# A minibinder on the strand and helices of a CopG domain

The surface to be covered consists of an extended β-strand and the largely hydrophobic faces of the two helices that follow it. It belongs to a ribbon-helix-helix CopG domain-containing protein from Gammaproteobacteria. All structures and binding outcomes here are computed predictions, and none is a laboratory measurement.

Target sequence: MPSTKTATLTFRIDPALKEALRTAAQREHRSISNMVEVLIRDHCGRNGIAIQAPSPPGPPEGKAPRS

Starting binder, 88 residues: GPSEEEIAEAIVKAAEEAIRALKRRIREVVLSMGIKVEEEEPELEEISVKVPFPPEVVARIAKILEEGLREARREILEELRRREEEAQ

A model of the two together, with the target as the first chain:
């Protein structure tokens, strides 16, 4: 499947652990989804894996200067 | 460059490392905030996260993540029992 964006990682979790995960993410000002993604991406970088970041490069399209 | 299989294995290995870090964060929060963890496994909740990985890699990561979370749950319960025994 050619995807220019993302694939979906779906997993099941104990509600108590989900509460803990949400709290940990909030302490870093992240959603659960963002924290999981960033954590995996960071460790991939440590292992020398070039992964296409899901976040846009540089400024968003609505903010890009045309100068 | 590396083959598709080599890339996939490297991603999975990195995910295992990330999942260990995630487990430590979960354990720290549960223990510090006193979140109740039931000995009997409850109905699980589903989380979906968009990631920039091939689908076959994603399936492997999901399994590893679920296994790691189950392990974290057991380790937390063991720690809670130990602390209860110390308090008695």
């Amino acid at each position: 499947m050619p995807s220019t964006k993302t694939a979906t990682l779906t997993f099941r979790i104990d509600p108590a652990l989900k509460e803990a995960l949400r709290t940990a993410a909030q302490r870093e000002h992240r959603s659960i989804s963002n924290m999981v993604e960033v954590l995996i991406r960071d460790h991939c970088g440590r292992n020398g894996i070039a992964i296409q970041a899901p976040s846009p490069p540089g400024p968003p399209e609505g903010k890009a200067p045309r100068s | 460059g590396p083959s598709e299989e080599e890339i996939a294995e490297a991603i999975v290995k990195a995910a295992e490392e990330a999942i260990r870090a995630l487990k430590r964060r979960i354990r720290e929060v549960v223990l510090s905030m006193g979140i109740k963890v039931e000995e009997e496994e409850p109905e699980l909740e589903e989380i979906s996260v968009k990631v920039p990985f091939p689908p076959e890699v994603v399936a492997r990561i999901a399994k590893i993540l679920e296994e790691g979370l189950r392990e974290a749950r057991r380790e937390i319960l063991e720690e809670l029992r130990r602390r209860e025994e110390e308090a008695q």

The binder's helix 1 lies across the target's helices, meeting target residues such as L17, L21, L39 and H43. Its single strand pairs with the target's strand through backbone hydrogen bonds to A7, L9, F11 and I13. Its helix 2 covers the side chains of the target's L9, F11 and I13.

Each trial alters the template, meaning the best design so far, and is judged against it. Mutations always refer to the binder.

## The paired strands and their neighbours

Trial 1 makes E45T, and predicted affinity is essentially unchanged. The glutamate, at the start of the binder's strand, forms a salt bridge with target K18. Threonine gives up the charge but keeps the backbone hydrogen bond to target I13 and still rests against target P15 and K18. The salt bridge therefore seems dispensable. The starting design remains the template.

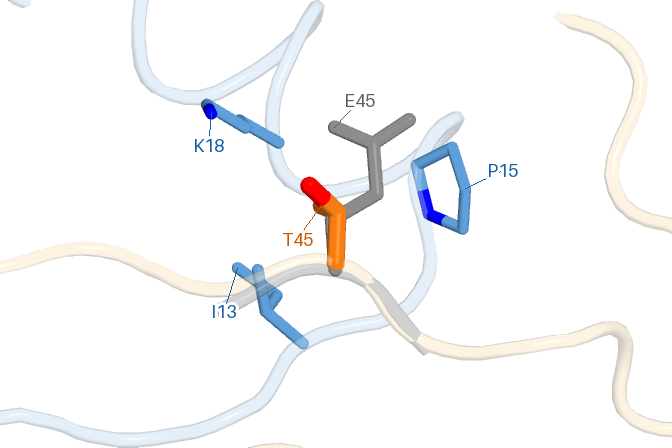
E45T beside target I13, P15 and K18, with the old side chain in gray, the new one in orange and target residues in blue. These views use one predicted model apiece and draw its polar contacts as dashes; the description keeps to bonds found in a majority of the models.

Trial 2 combines K50H with E66D, and predicted binding stays about the same. On the binder's strand, histidine forms a hydrogen bond to target T8, where lysine only grazes the surface. In helix 2, the shorter aspartate still reaches the backbone of target R12 but loses the salt bridge to its side chain. The changes may cancel, or both may matter little. Neither is kept.

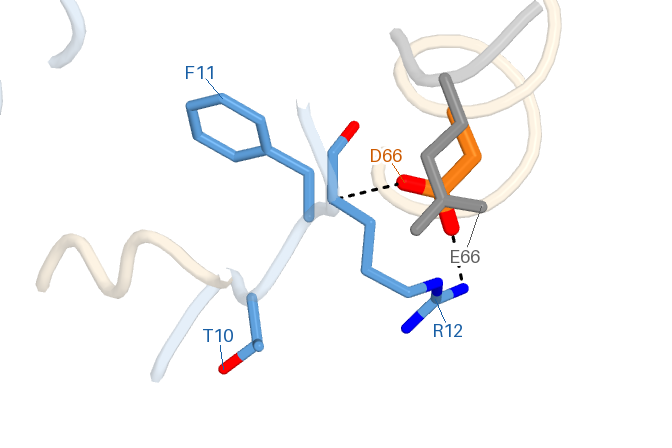
E66D with target T10, F11 and R12.

With I47V, trial 3 gives a comparable predicted binder. This strand isoleucine touches the target's F11, I13, K18 and I32. Valine, one carbon smaller, preserves the backbone pairing with target F11 while letting go of target I13 and I32. The position apparently tolerates a little less bulk, but the template retains isoleucine.

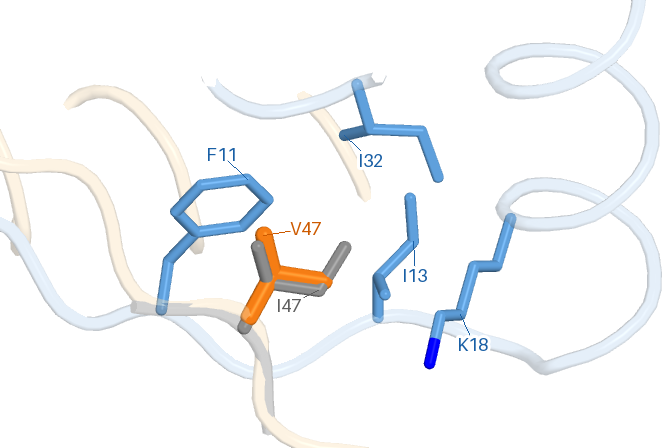
I47V among target F11, I13, K18 and I32.

## Helix 1 and the surface around target F11

Trial 4 introduces I19L, and predicted affinity rises. Neither side chain at this helix 1 position has a lasting contact with the target, so direct contacts do not explain the gain. Nearby, binder E17 gains a hydrogen bond to target H43, binder L22 meets target V36 and binder R25 meets target A24, while some other helix 1 contacts lapse. Leucine favors helices more than isoleucine does and may subtly change how this one sits. I19L enters the template.

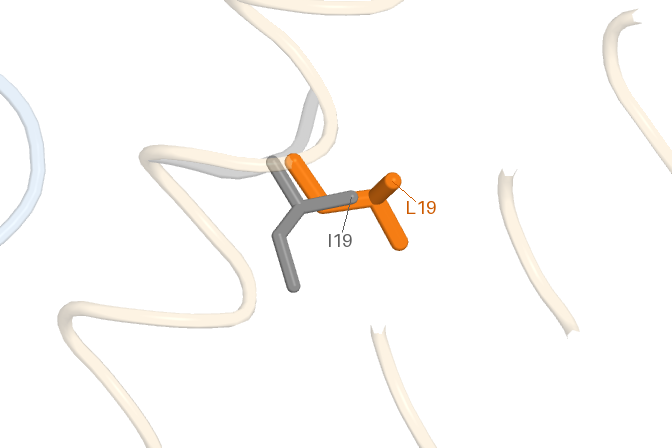
I19L, with no target residue close enough to be drawn.

Trial 5 pairs S48N with L65F, and predicted binding is stronger. On the strand, asparagine keeps serine's hydrogen bond to target T10, adding contact with target T8 and a backbone hydrogen bond to target S33. In helix 2, phenylalanine replaces leucine against target F11, offering a broader, aromatic surface to an aromatic partner. This trial alone cannot divide the credit. Both mutations join I19L in the template.

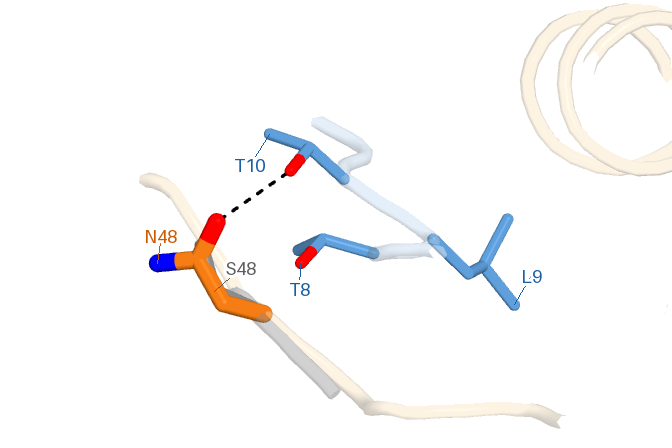
S48N alongside target T8, L9 and T10.

In trial 6, A62K and A72N leave predicted affinity about level. Both replace helix 2 alanines that have little or no contact with the target. The lysine reaches the backbone of target T10 with a hydrogen bond, while the asparagine merely brushes target L17. A bond made by so flexible a side chain may scarcely repay the cost of holding it still. Neither mutation is carried forward.

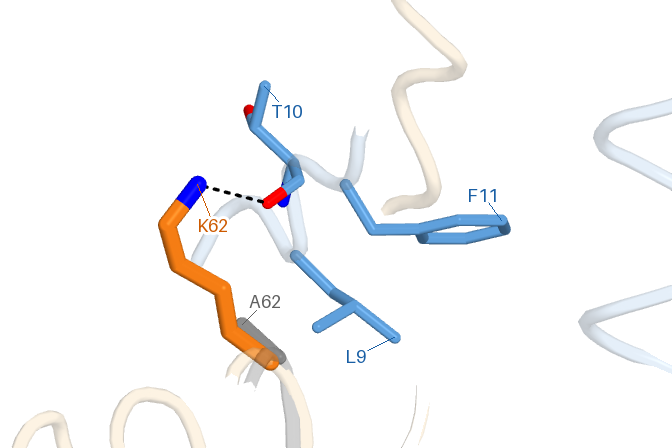
A62K near target L9, T10 and F11.

Trial 7 tests I47L, which yields a poorer predicted binder. Leucine touches the same target residues as isoleucine, F11, I13, K18 and I32, although neighbouring binder E46 loses a backbone hydrogen bond to target K18. Since valine is tolerated here in trial 3, shape is a likelier cause than size. Isoleucine and valine both branch at the β-carbon, which suits a strand, whereas leucine branches farther out. Isoleucine stays.

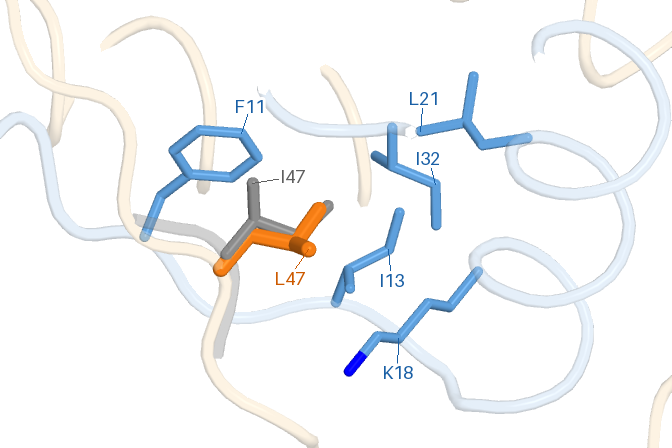
I47L among target F11, I13, K18, L21 and I32.

Trial 8 reverses a charge with K50E, and predicted binding hardly moves. Lysine and glutamate alike only skim the target's T6, A7, T8 and E37. With no firm partner for either side chain, this strand position appears indifferent to the sign of its charge. The template is unaltered.

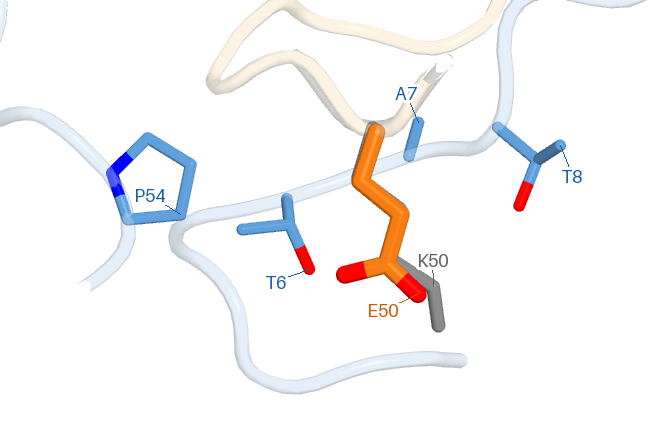
K50E near target T6, A7, T8 and P54.

Trial 9 makes E66D on its own, with no appreciable change in predicted affinity. As in trial 2, aspartate keeps the contact with target F11 and the hydrogen bond to the backbone of target R12, but forfeits the salt bridge. That ion pair seems to add little, perhaps because water competes well for both charges. Glutamate remains in the template.

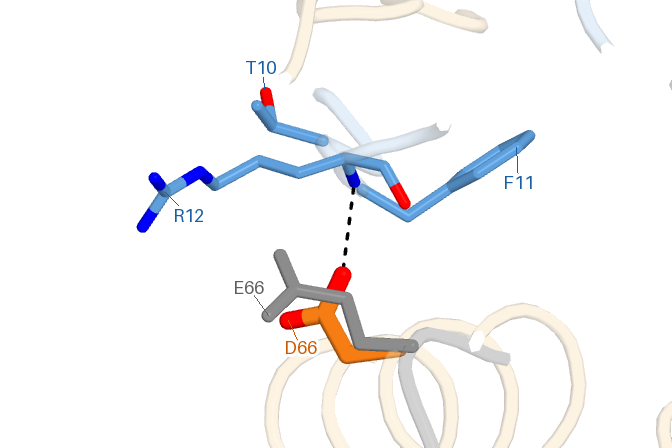
E66D beside target T10, F11 and R12.

## The helical faces and flanking loops

Trial 10 brings together A14S and N48Q, and the result is an equivalent predicted binder. In helix 1, serine fits against target H43 and C44 as alanine does, and adds a hydrogen bond to target N47. On the strand, glutamine still touches target T10 but no longer hydrogen bonds to it. The exchange of polar contacts brings no evident net benefit, and the pair is set aside.

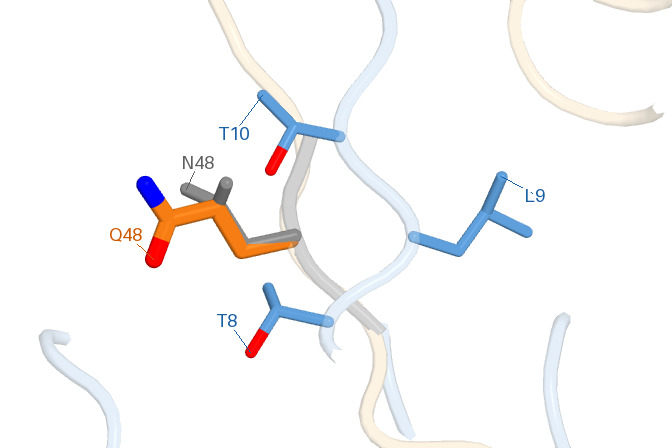
N48Q alongside target T8, L9 and T10.

In trial 11, L44H and R73P leave predicted binding much as it is. Proline in helix 2 removes the arginine's salt bridge with target D14, while histidine, in the loop before the strand, forms a hydrogen bond to that same aspartate and loses touch with target I13. The new bond may compensate for the old. Proline usually disturbs a helix, though no net penalty shows here. Neither mutation is adopted.

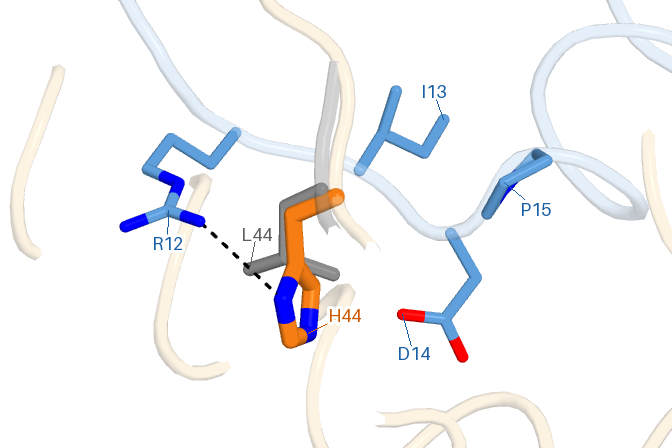
L44H with target R12, I13, D14 and P15.

Trial 12 applies F65L and E66Q to helix 2, and predicted affinity falls. Leucine touches target L9 as well as F11, but has no ring to offer. Glutamine retains the hydrogen bond to the backbone of target R12, losing the salt bridge and the contact with target F11. Because E66D sheds that bridge without a clear cost, the missing ring is the likelier cause, though the pair does not isolate it. The template stands.

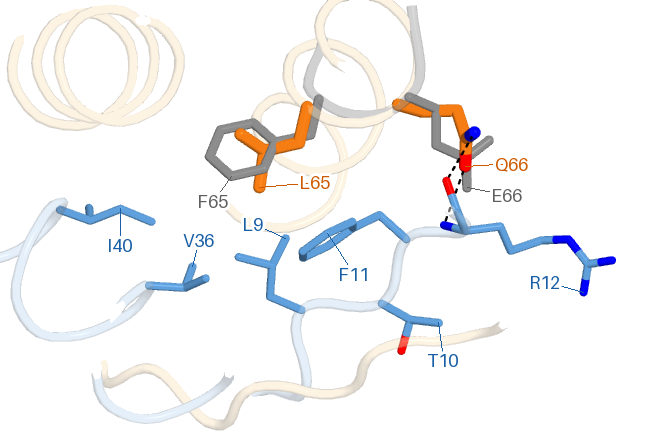
F65L and E66Q with target L9, T10, F11, R12, V36 and I40.

Trial 13 joins A14L to P42M, and predicted binding is far weaker. The helix 1 alanine lies against target H43 and C44. Leucine leaves that histidine and reaches target N47 and I51, and binder E17 loses its hydrogen bond to target H43. This suggests crowding at a site that accepts alanine or serine. In the loop, however, methionine also gives up proline's rigidity and its contact with target D14, so either mutation could be responsible. Both are discarded.

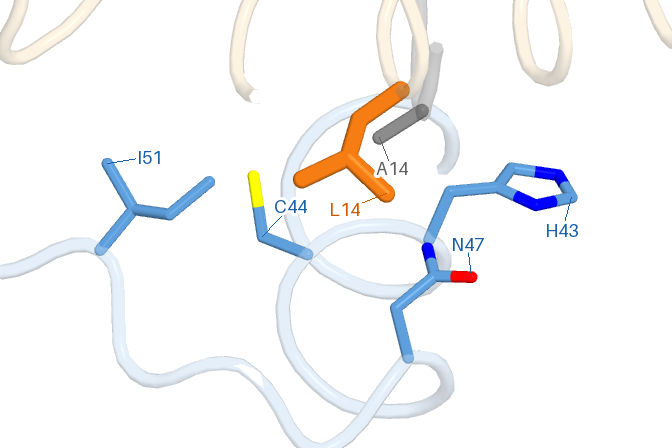
A14L among target H43, C44, N47 and I51.

## The target's strand and the hydrophobic surface beside it

Trial 14 restores serine with N48S, and predicted affinity holds steady. Serine loses the contact with target T8 but maintains the hydrogen bond to target T10 and the backbone bond to target S33. This separates the mutations of trial 5: the gain survives without asparagine, so it most likely comes from L65F. With no improvement on offer, the template keeps N48.

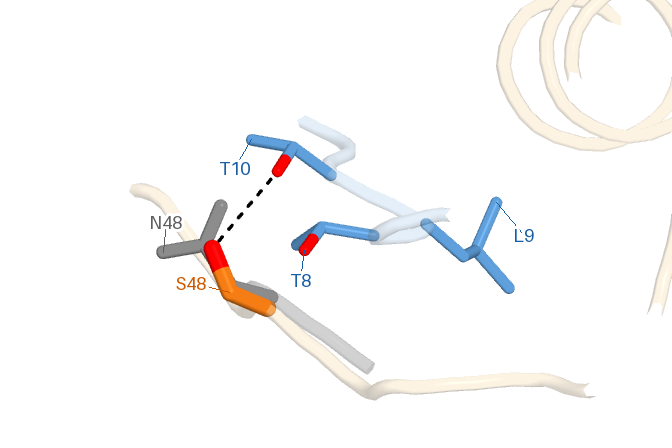
N48S alongside target T8, L9 and T10.

With R25M and I35R, trial 15 produces a similar predicted binder. Methionine in helix 1 stays against target A24 and M35, losing the contact with target L39 and the salt bridge to target E28. In the following loop, arginine trades contact with target A16 for a hydrogen bond to target T23. Another ion pair appears expendable, unless the second mutation offsets its loss. Neither is retained.

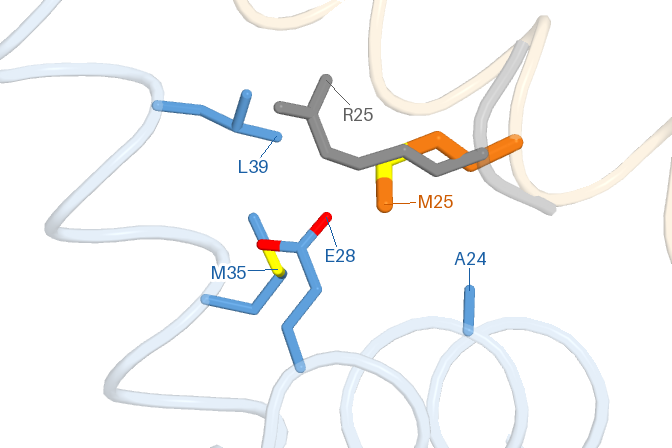
R25M with target A24, E28, M35 and L39.

Trial 16 makes L22V, and predicted binding is neither clearly stronger nor weaker. The helix 1 leucine lies against target V36 and L39, whereas valine touches target L21. Binder F65 meanwhile picks up contact with target V36, suggesting that this hydrophobic patch can settle around a slightly smaller side chain. The template keeps leucine.

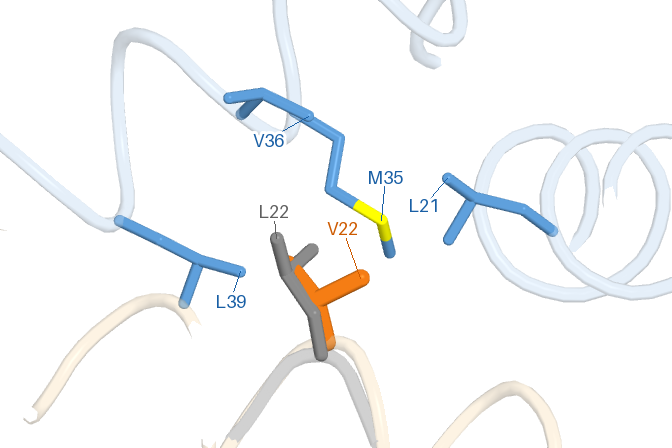
L22V among target L21, M35, V36 and L39.

Trial 17 combines F53L and F65R, giving a far poorer predicted binder. The variant cannot be placed reliably on the target, so its contacts are unknown. In the template, F53, in the loop after the strand, covers target I40, C44 and I51, and F65 meets target F11. Removing both rings while putting a charge into hydrophobic surroundings plausibly disrupts the core of the interface, although the share of each mutation is unresolved. Both are dropped.

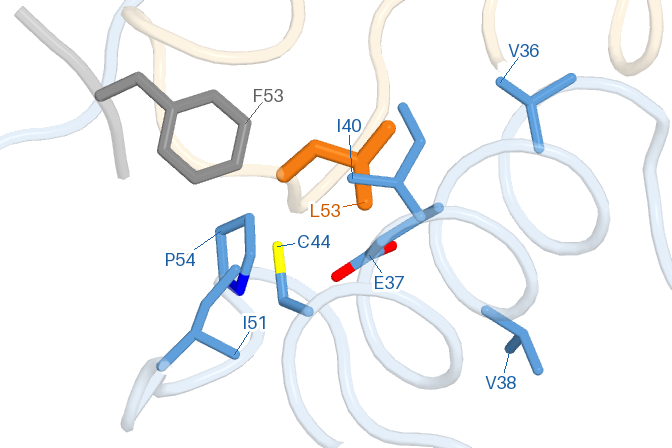
F53L, with the variant laid onto the template's pose, near target V36, I40, C44 and I51.

In trial 18, N48S with E66Q leaves predicted affinity about unchanged. Serine again holds its hydrogen bond to target T10, and glutamine bonds to the backbone of target R12 without a salt bridge. Since N48S alone is neutral, E66Q appears neutral too, which strengthens the case that F65L causes the decline in trial 12. The template is left as it is.

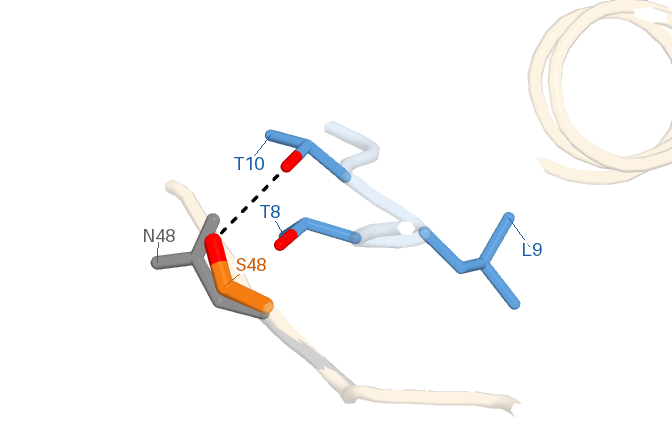
N48S beside target T8, L9 and T10.

Trial 19 tests P42R with F65V, and predicted binding is weaker. The loop proline rests on target D14 and P15, while arginine makes only glancing contact with that aspartate. Valine still touches target F11, but has much less surface than phenylalanine and is less suited to a helix. The result fits a preference for a ring at binder position 65, though the loop mutation may also contribute. Neither is kept.

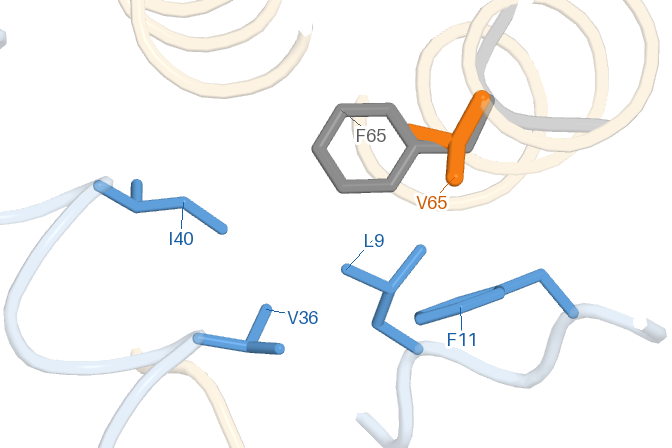
F65V with target L9, F11, V36 and I40.

## The whole interface

The best design is the template from trial 5, carrying I19L, S48N and L65F. It is a far better predicted binder than the starting design, and its interface is modelled with confidence.

Final sequence: GPSEEEIAEAIVKAAEEALRALKRRIREVVLSMGIKVEEEEPELEEINVKVPFPPEVVARIAKIFEEGLREARREILEELRRREEEAQ

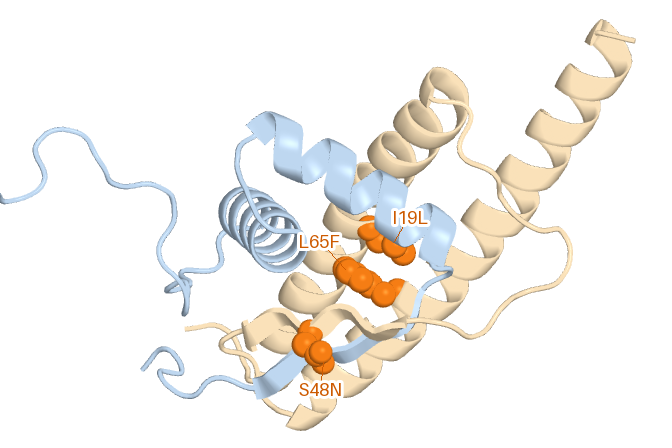
The final complex, with the target in pale blue, the binder in pale orange and the side chains that differ from the start as orange spheres.

The predictions favor a binder that pairs with the target's strand and covers the adjoining hydrophobic surface. Binder positions 45, 47, 49 and 51 supply the backbone pairing, with a β-branched isoleucine or valine preferred at 47. Binder position 65 does best with phenylalanine against target F11. Binder F53 covers target I40, C44 and I51, although its ring is never tested alone. In helix 1, leucine is favored at position 19, apparently indirectly, and a small alanine or serine fits at 14.

Polar side chains allow more freedom. Binder positions 48 and 50 accept several, extra hydrogen bonds bring no clear gain, and variants lacking the salt bridge from binder position 25, 45, 66 or 73 keep their predicted affinity. The changes to avoid in the binder are leucine at 47 and a smaller or charged residue at 65. On the less certain evidence of paired mutations, the predictions also disfavor bulk at 14 and the replacement of P42 or F53.